# Side-chain preferences of a minibinder against an anaerobic dehydrogenase component

The target is a protein from Eggerthellaceae, described as a component of an anaerobic dehydrogenase. The site considered here is a helical surface that mixes hydrophobic, polar and charged side chains.

Target sequence: MEQGTKQSVDSARMNAAESSVVYALFASALSAIPDKKTVDQMISLLEATGTEASSPVVADKTLIQRFYDRMVIATSTLYIPAIESCMRYAREDESGRIEAGQVDGSPMTEVSACYRIYGFDARSLQGFQPLVGSLRPDHLVVELAFMAQLRLVQAGEGVKAQAAQAFADEFLARHLSWVPTLCEFAHQRGEEDVYVQLLEAVKGWIQMDAS

Starting sequence of the 63-residue minibinder: MDEEERALRFFKKVLPPDEYAALKAHGANPEHRKSFLVLYRMAYPAYAAFFGGDEDALLAFLD

In the starting complex, binder F10 in helix 1 rests on target I117, while the following loop and helix 2 cover target S106, T109, E110, A113 and R116. Binder helix 3 runs from target E110 and R174, past E170, F167 and Y118, to V159 and K160.

All structures and binding effects described here come from computation rather than measurement. Each step compares a variant with the reference, the best design up to that point, and its mutations are carried forward only if it improves on that design.

## Helix 3 and the patch around target I117 and R116

Step 1 makes the binder mutation V38→W, and its predicted effect on affinity is detrimental. In helix 3, valine lies against target R174, and tryptophan extends the contact to E170. Binder M42 also gains target A166, while binder L15 loses target A113. The bulky indole may shift the way the binder sits, so that its added contacts bring no net benefit.

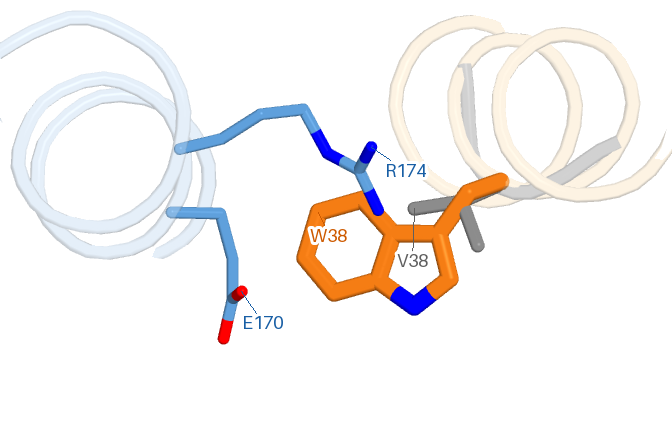
V38→W beside target E170 and R174, with the old side chain in gray, the new one in orange and target residues in blue. The close-ups each come from a single predicted structure, whose polar contacts are dashed; a bond that most other predictions lack is treated as absent in the text.

In step 2, variant A46→T/F50→E is modelled as a compromised binder. Both original helix 3 residues touch target Y118, and A46 also meets target F167. The variant cannot be placed reliably on the target. A branched side chain and a carboxylate plausibly suit this aromatic surface poorly, although their effects cannot be separated.

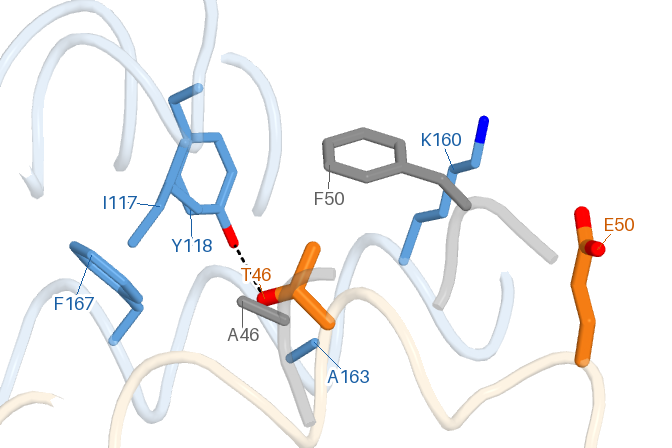
A46→T/F50→E with target I117, Y118, K160, A163 and F167.

Step 3 tests F10→R, and the result is much poorer predicted binding. The helix 1 phenylalanine makes a hydrophobic contact with target I117, whereas the arginine variant has no dependable binding geometry. The likely cost is the exchange of a nonpolar ring for a charged group that isoleucine can neither pair with nor solvate.

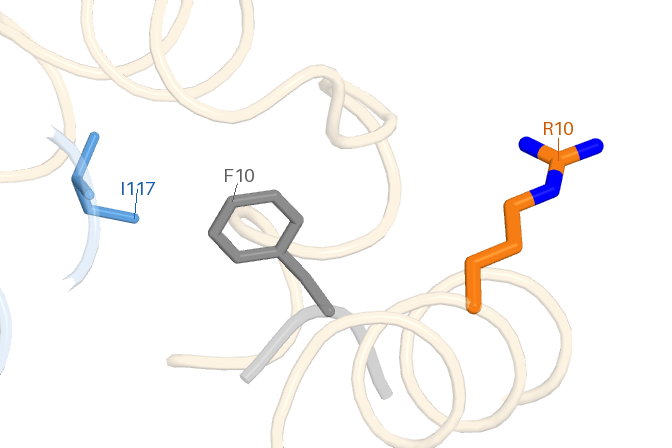
F10→R near target I117, with the variant superimposed on the pose of the reference.

With P16→S/A22→G included in step 4, the binder is expected to underperform the reference. P16, in the loop before helix 2, leans on target R116, and A22, within that helix, only grazes target T109. The new contacts are uncertain. Both mutations increase backbone freedom and may loosen this segment. The starting design remains the reference.

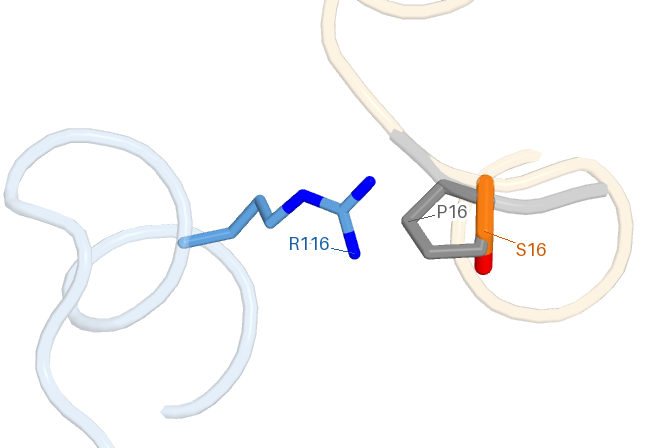
P16→S beside target R116.

## The binder periphery and the contacts of helices 2 and 3

What F61→Y does in step 5 is strengthen predicted binding, and this variant becomes the reference. Neither phenylalanine nor tyrosine at this helix 4 position makes a persistent contact with the target, so the interface does not explain why the added hydroxyl helps.

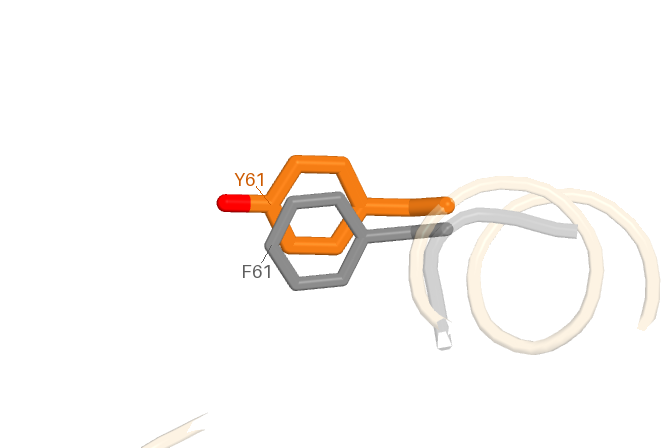
F61→Y, with no target residue near enough to be drawn.

Step 6 introduces H26→Y, whose computed effect on affinity is strongly detrimental. From helix 2, histidine fits against target S106, T109 and E110 and forms hydrogen bonds with S106 and E110. No trustworthy arrangement emerges for the variant. The compact imidazole, with its two ring nitrogens, probably matches this polar cluster better than the longer phenol does.

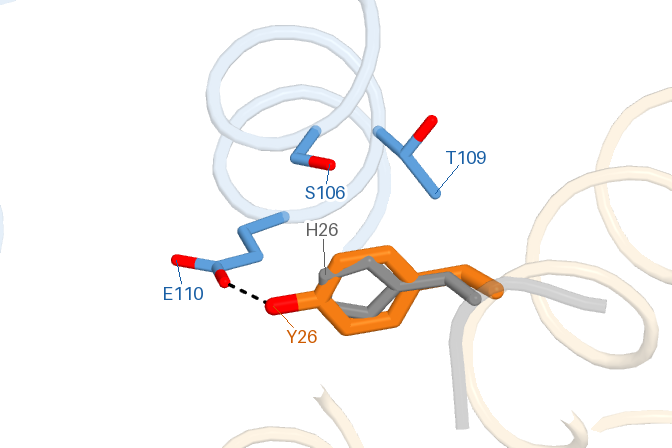
H26→Y with target S106, T109 and E110.

In step 7, variant F36→L/A49→M is predicted to be a severely compromised binder. Within helix 3, F36 only brushes target E110, while A49 sits against target V159 and K160. The placement of the variant is unresolved. Methionine may be too long for the space that alanine occupies, or losing the ring at position 36 may disturb the binder's own packing.

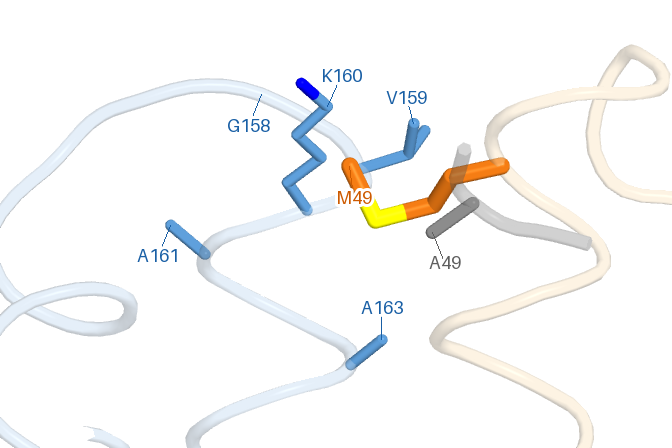
A49→M overlaid on the reference pose, with target G158, V159, K160, A161 and A163.

The net result of D2→T/K34→E, in step 8, is improved predicted binding, and both mutations join F61→Y in the reference. Position 2 lies in the N-terminal loop and position 34 in helix 3, and neither engages the target consistently before or after. Their altered charges could matter indirectly, but the contacts offer no explanation and neither mutation can be credited alone.

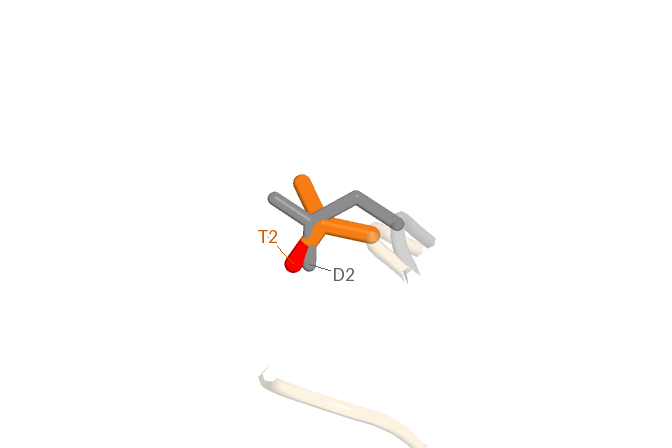
D2→T, with no target residue within drawing range.

## Helix 3 opposite target R174 and K160

As long as it carries V38→L, the mutation of step 9, the binder is expected to fall short of the reference. Valine rests on target R174, whereas leucine scarcely reaches it despite being larger. Valine branches closer to the backbone, which may position its methyl groups better against the arginine.

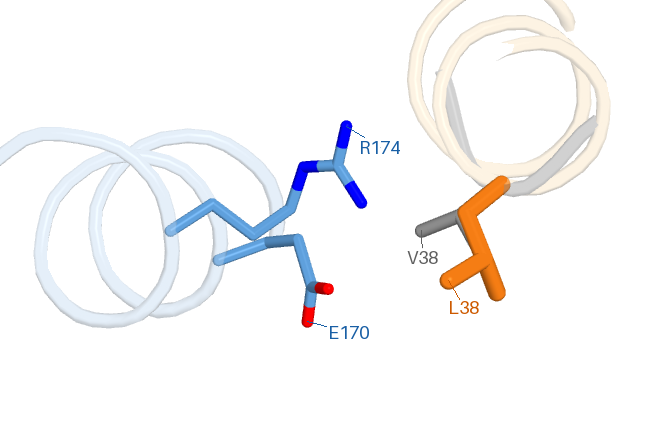
V38→L beside target E170 and R174.

In step 10, A49→R sharply reduces predicted binding. The alanine methyl lies against target V159 and K160, and with arginine the complex has no well-defined arrangement. Crowding and repulsion from the lysine are both plausible causes. Crowding would also fit the methionine variant of step 7, which suggests that this position needs a small residue.

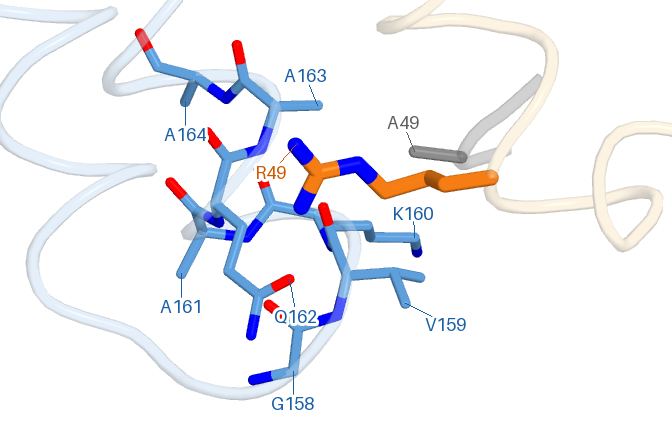
A49→R overlaid on the reference pose, with target G158, V159, K160, A161, Q162, A163 and A164.

Step 11 makes F50→H, and no appreciable effect on affinity is expected. In the current reference, F50 makes only glancing contact with target K160, and histidine does the same. One lightly engaged ring apparently substitutes for another. With no advantage to the exchange, the reference keeps phenylalanine.

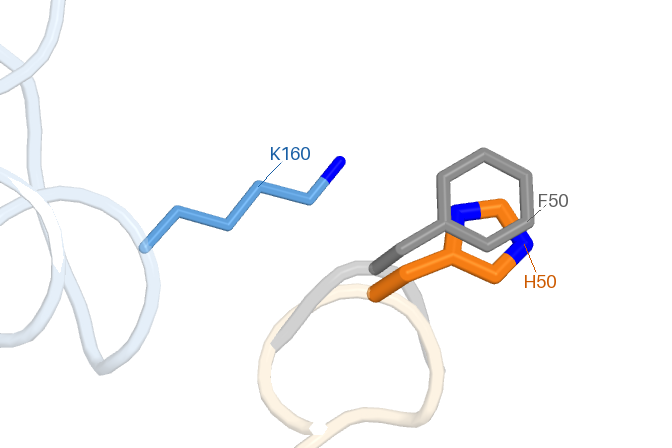
F50→H beside target K160.

## The polar surface around target E110 and R174

Step 12 returns to V38→W, now on the reference carrying D2→T/K34→E/F61→Y, and the variant is modelled as a far weaker binder. Tryptophan again touches target E170 as well as R174, and this time forms a hydrogen bond with E170. However, binder S35 loses its side-chain and backbone hydrogen bonds to target R174, and binder L15 again leaves target A113. The new bond seems a poor return for these losses.

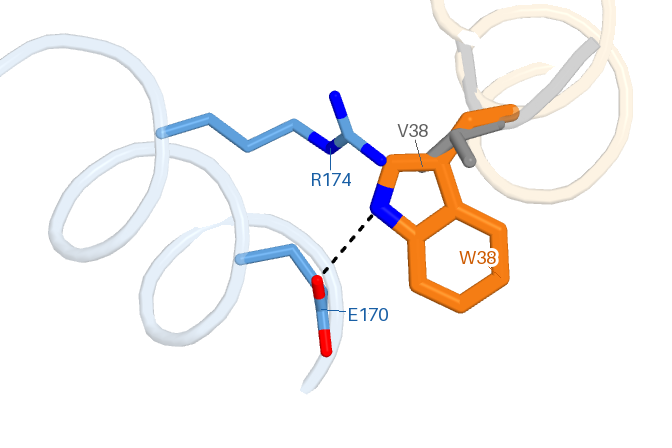
V38→W with target E170 and R174.

For H26→Y/H32→K in step 13, the outcome is much poorer computed binding. Tyrosine keeps the contacts of histidine with target S106, T109 and E110, including the hydrogen bond to E110. Lysine at loop position 32 gives up a hydrogen bond to target S106 and merely skims that residue and Y89.

Elsewhere, binder S35 loses its hydrogen bond to target E110, and binder L15 and E19 lose their close packing with target A113 and R116, respectively. The pair may therefore displace the surrounding interface. Because H26→Y alone is already strongly unfavorable in step 6, the share due to H32→K is unknown.

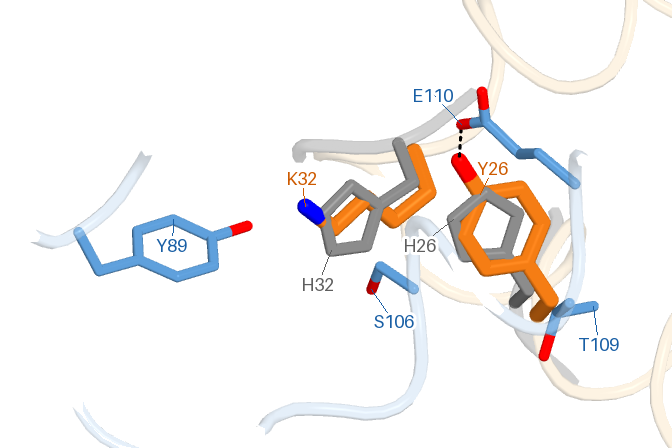
H26→Y/H32→K with target Y89, S106, T109 and E110.

With L39→Y in place in step 14, the binder is predicted to fall far below the reference. This helix 3 leucine lies against target E110, the glutamate that binder H26 and S35 also engage. The variant's contacts cannot be assigned with confidence, but a longer, rigid ring may crowd this hydrogen-bonded region.

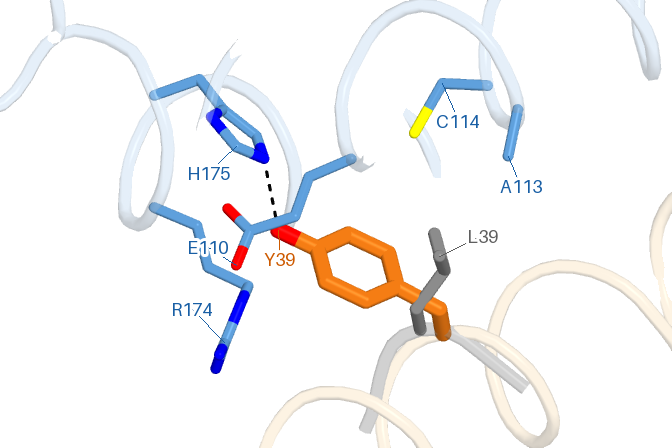
L39→Y with target E110, A113, C114, R174 and H175.

## Helix 3 opposite target E170 and I117

What V38→R/L59→E does in step 15 is raise predicted affinity, and the pair enters the reference. Arginine replaces the nonpolar contact of valine on target R174 with a salt bridge to target E170, although it also brings a positive charge near R174. Binder F50 regains its contact with target Y118. Position 59, in helix 4, has no lasting target contact as either leucine or glutamate.

The salt bridge plausibly outweighs the repulsion, and arginine offers a charge partner for target E170 that leucine and tryptophan lack. Neither mutation is tested alone, however, so L59→E may also contribute.

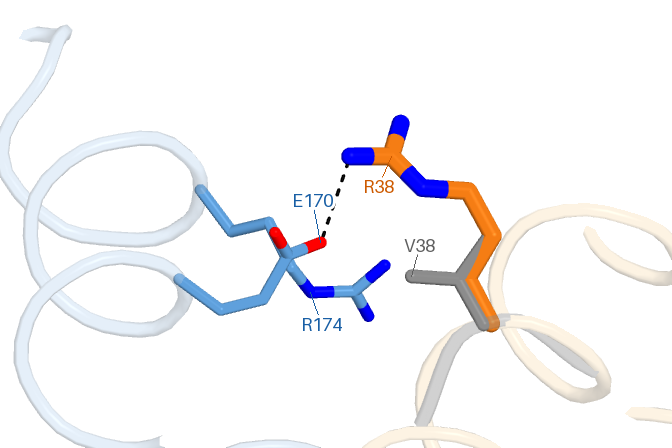
V38→R beside target E170 and R174.

Step 16 introduces Y47→K, whose predicted effect on affinity is beneficial, and it is carried forward. The helix 3 tyrosine rests on target I117, which lysine hardly touches. Binder E19 also stops packing against target R116, although their salt bridge remains. These reduced contacts do not account for the gain, but they suggest that the ring at position 47 is dispensable.

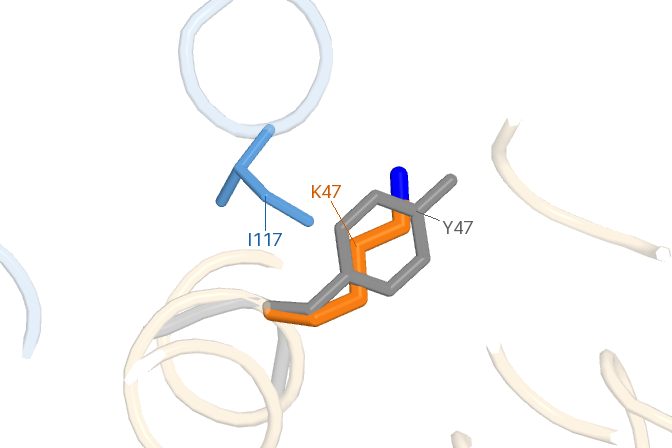
Y47→K beside target I117.

## The interface as a whole

The best design in the series carries D2→T/K34→E/V38→R/Y47→K/L59→E/F61→Y. It is predicted to bind far better than the starting design, and its interface is modelled with confidence.

Final sequence: MTEEERALRFFKKVLPPDEYAALKAHGANPEHRESFLRLYRMAYPAKAAFFGGDEDALEAYLD

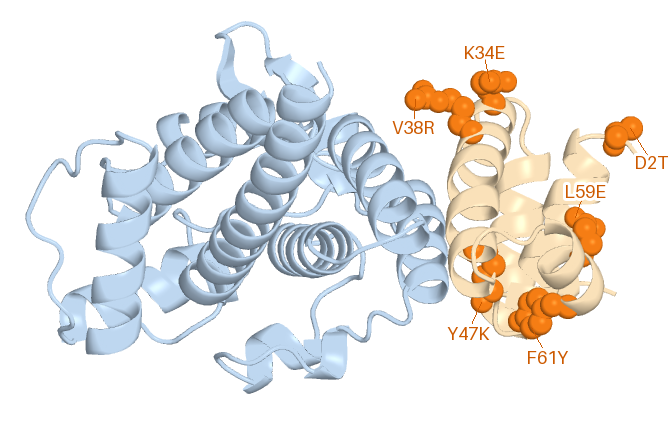
The final complex, with the target in pale blue, the binder in pale orange and the side chains that differ from the start as orange spheres.

The predictions favor nonpolar coverage of target I117, Y118 and F167, supplied by binder F10, M42, A43, A46 and F50. Position 10 prefers its hydrophobic ring to arginine, while position 50 tolerates histidine. Position 49 is best kept as small as alanine against target V159 and K160.

Around target S106, E110 and R174, the favored binder has compact hydrogen-bonding residues at H26, H32 and S35, with an aliphatic L39 alongside. It keeps L15, P16 and an acidic E19 against target R116, and places a flexible, basic arginine at position 38 opposite target E170, a choice assessed only together with L59→E. Y47→K, F61→Y and the pair D2→T/K34→E are also favored, for reasons that the contacts leave open.

The predictions argue most strongly against arginine at binder positions 10 and 49, tyrosine at 26 and 39, and tryptophan at 38. They also disfavor leucine at 38 and the pairs A46→T/F50→E and P16→S/A22→G. On this surface, enlarging a side chain that already fits usually lowers the expected affinity.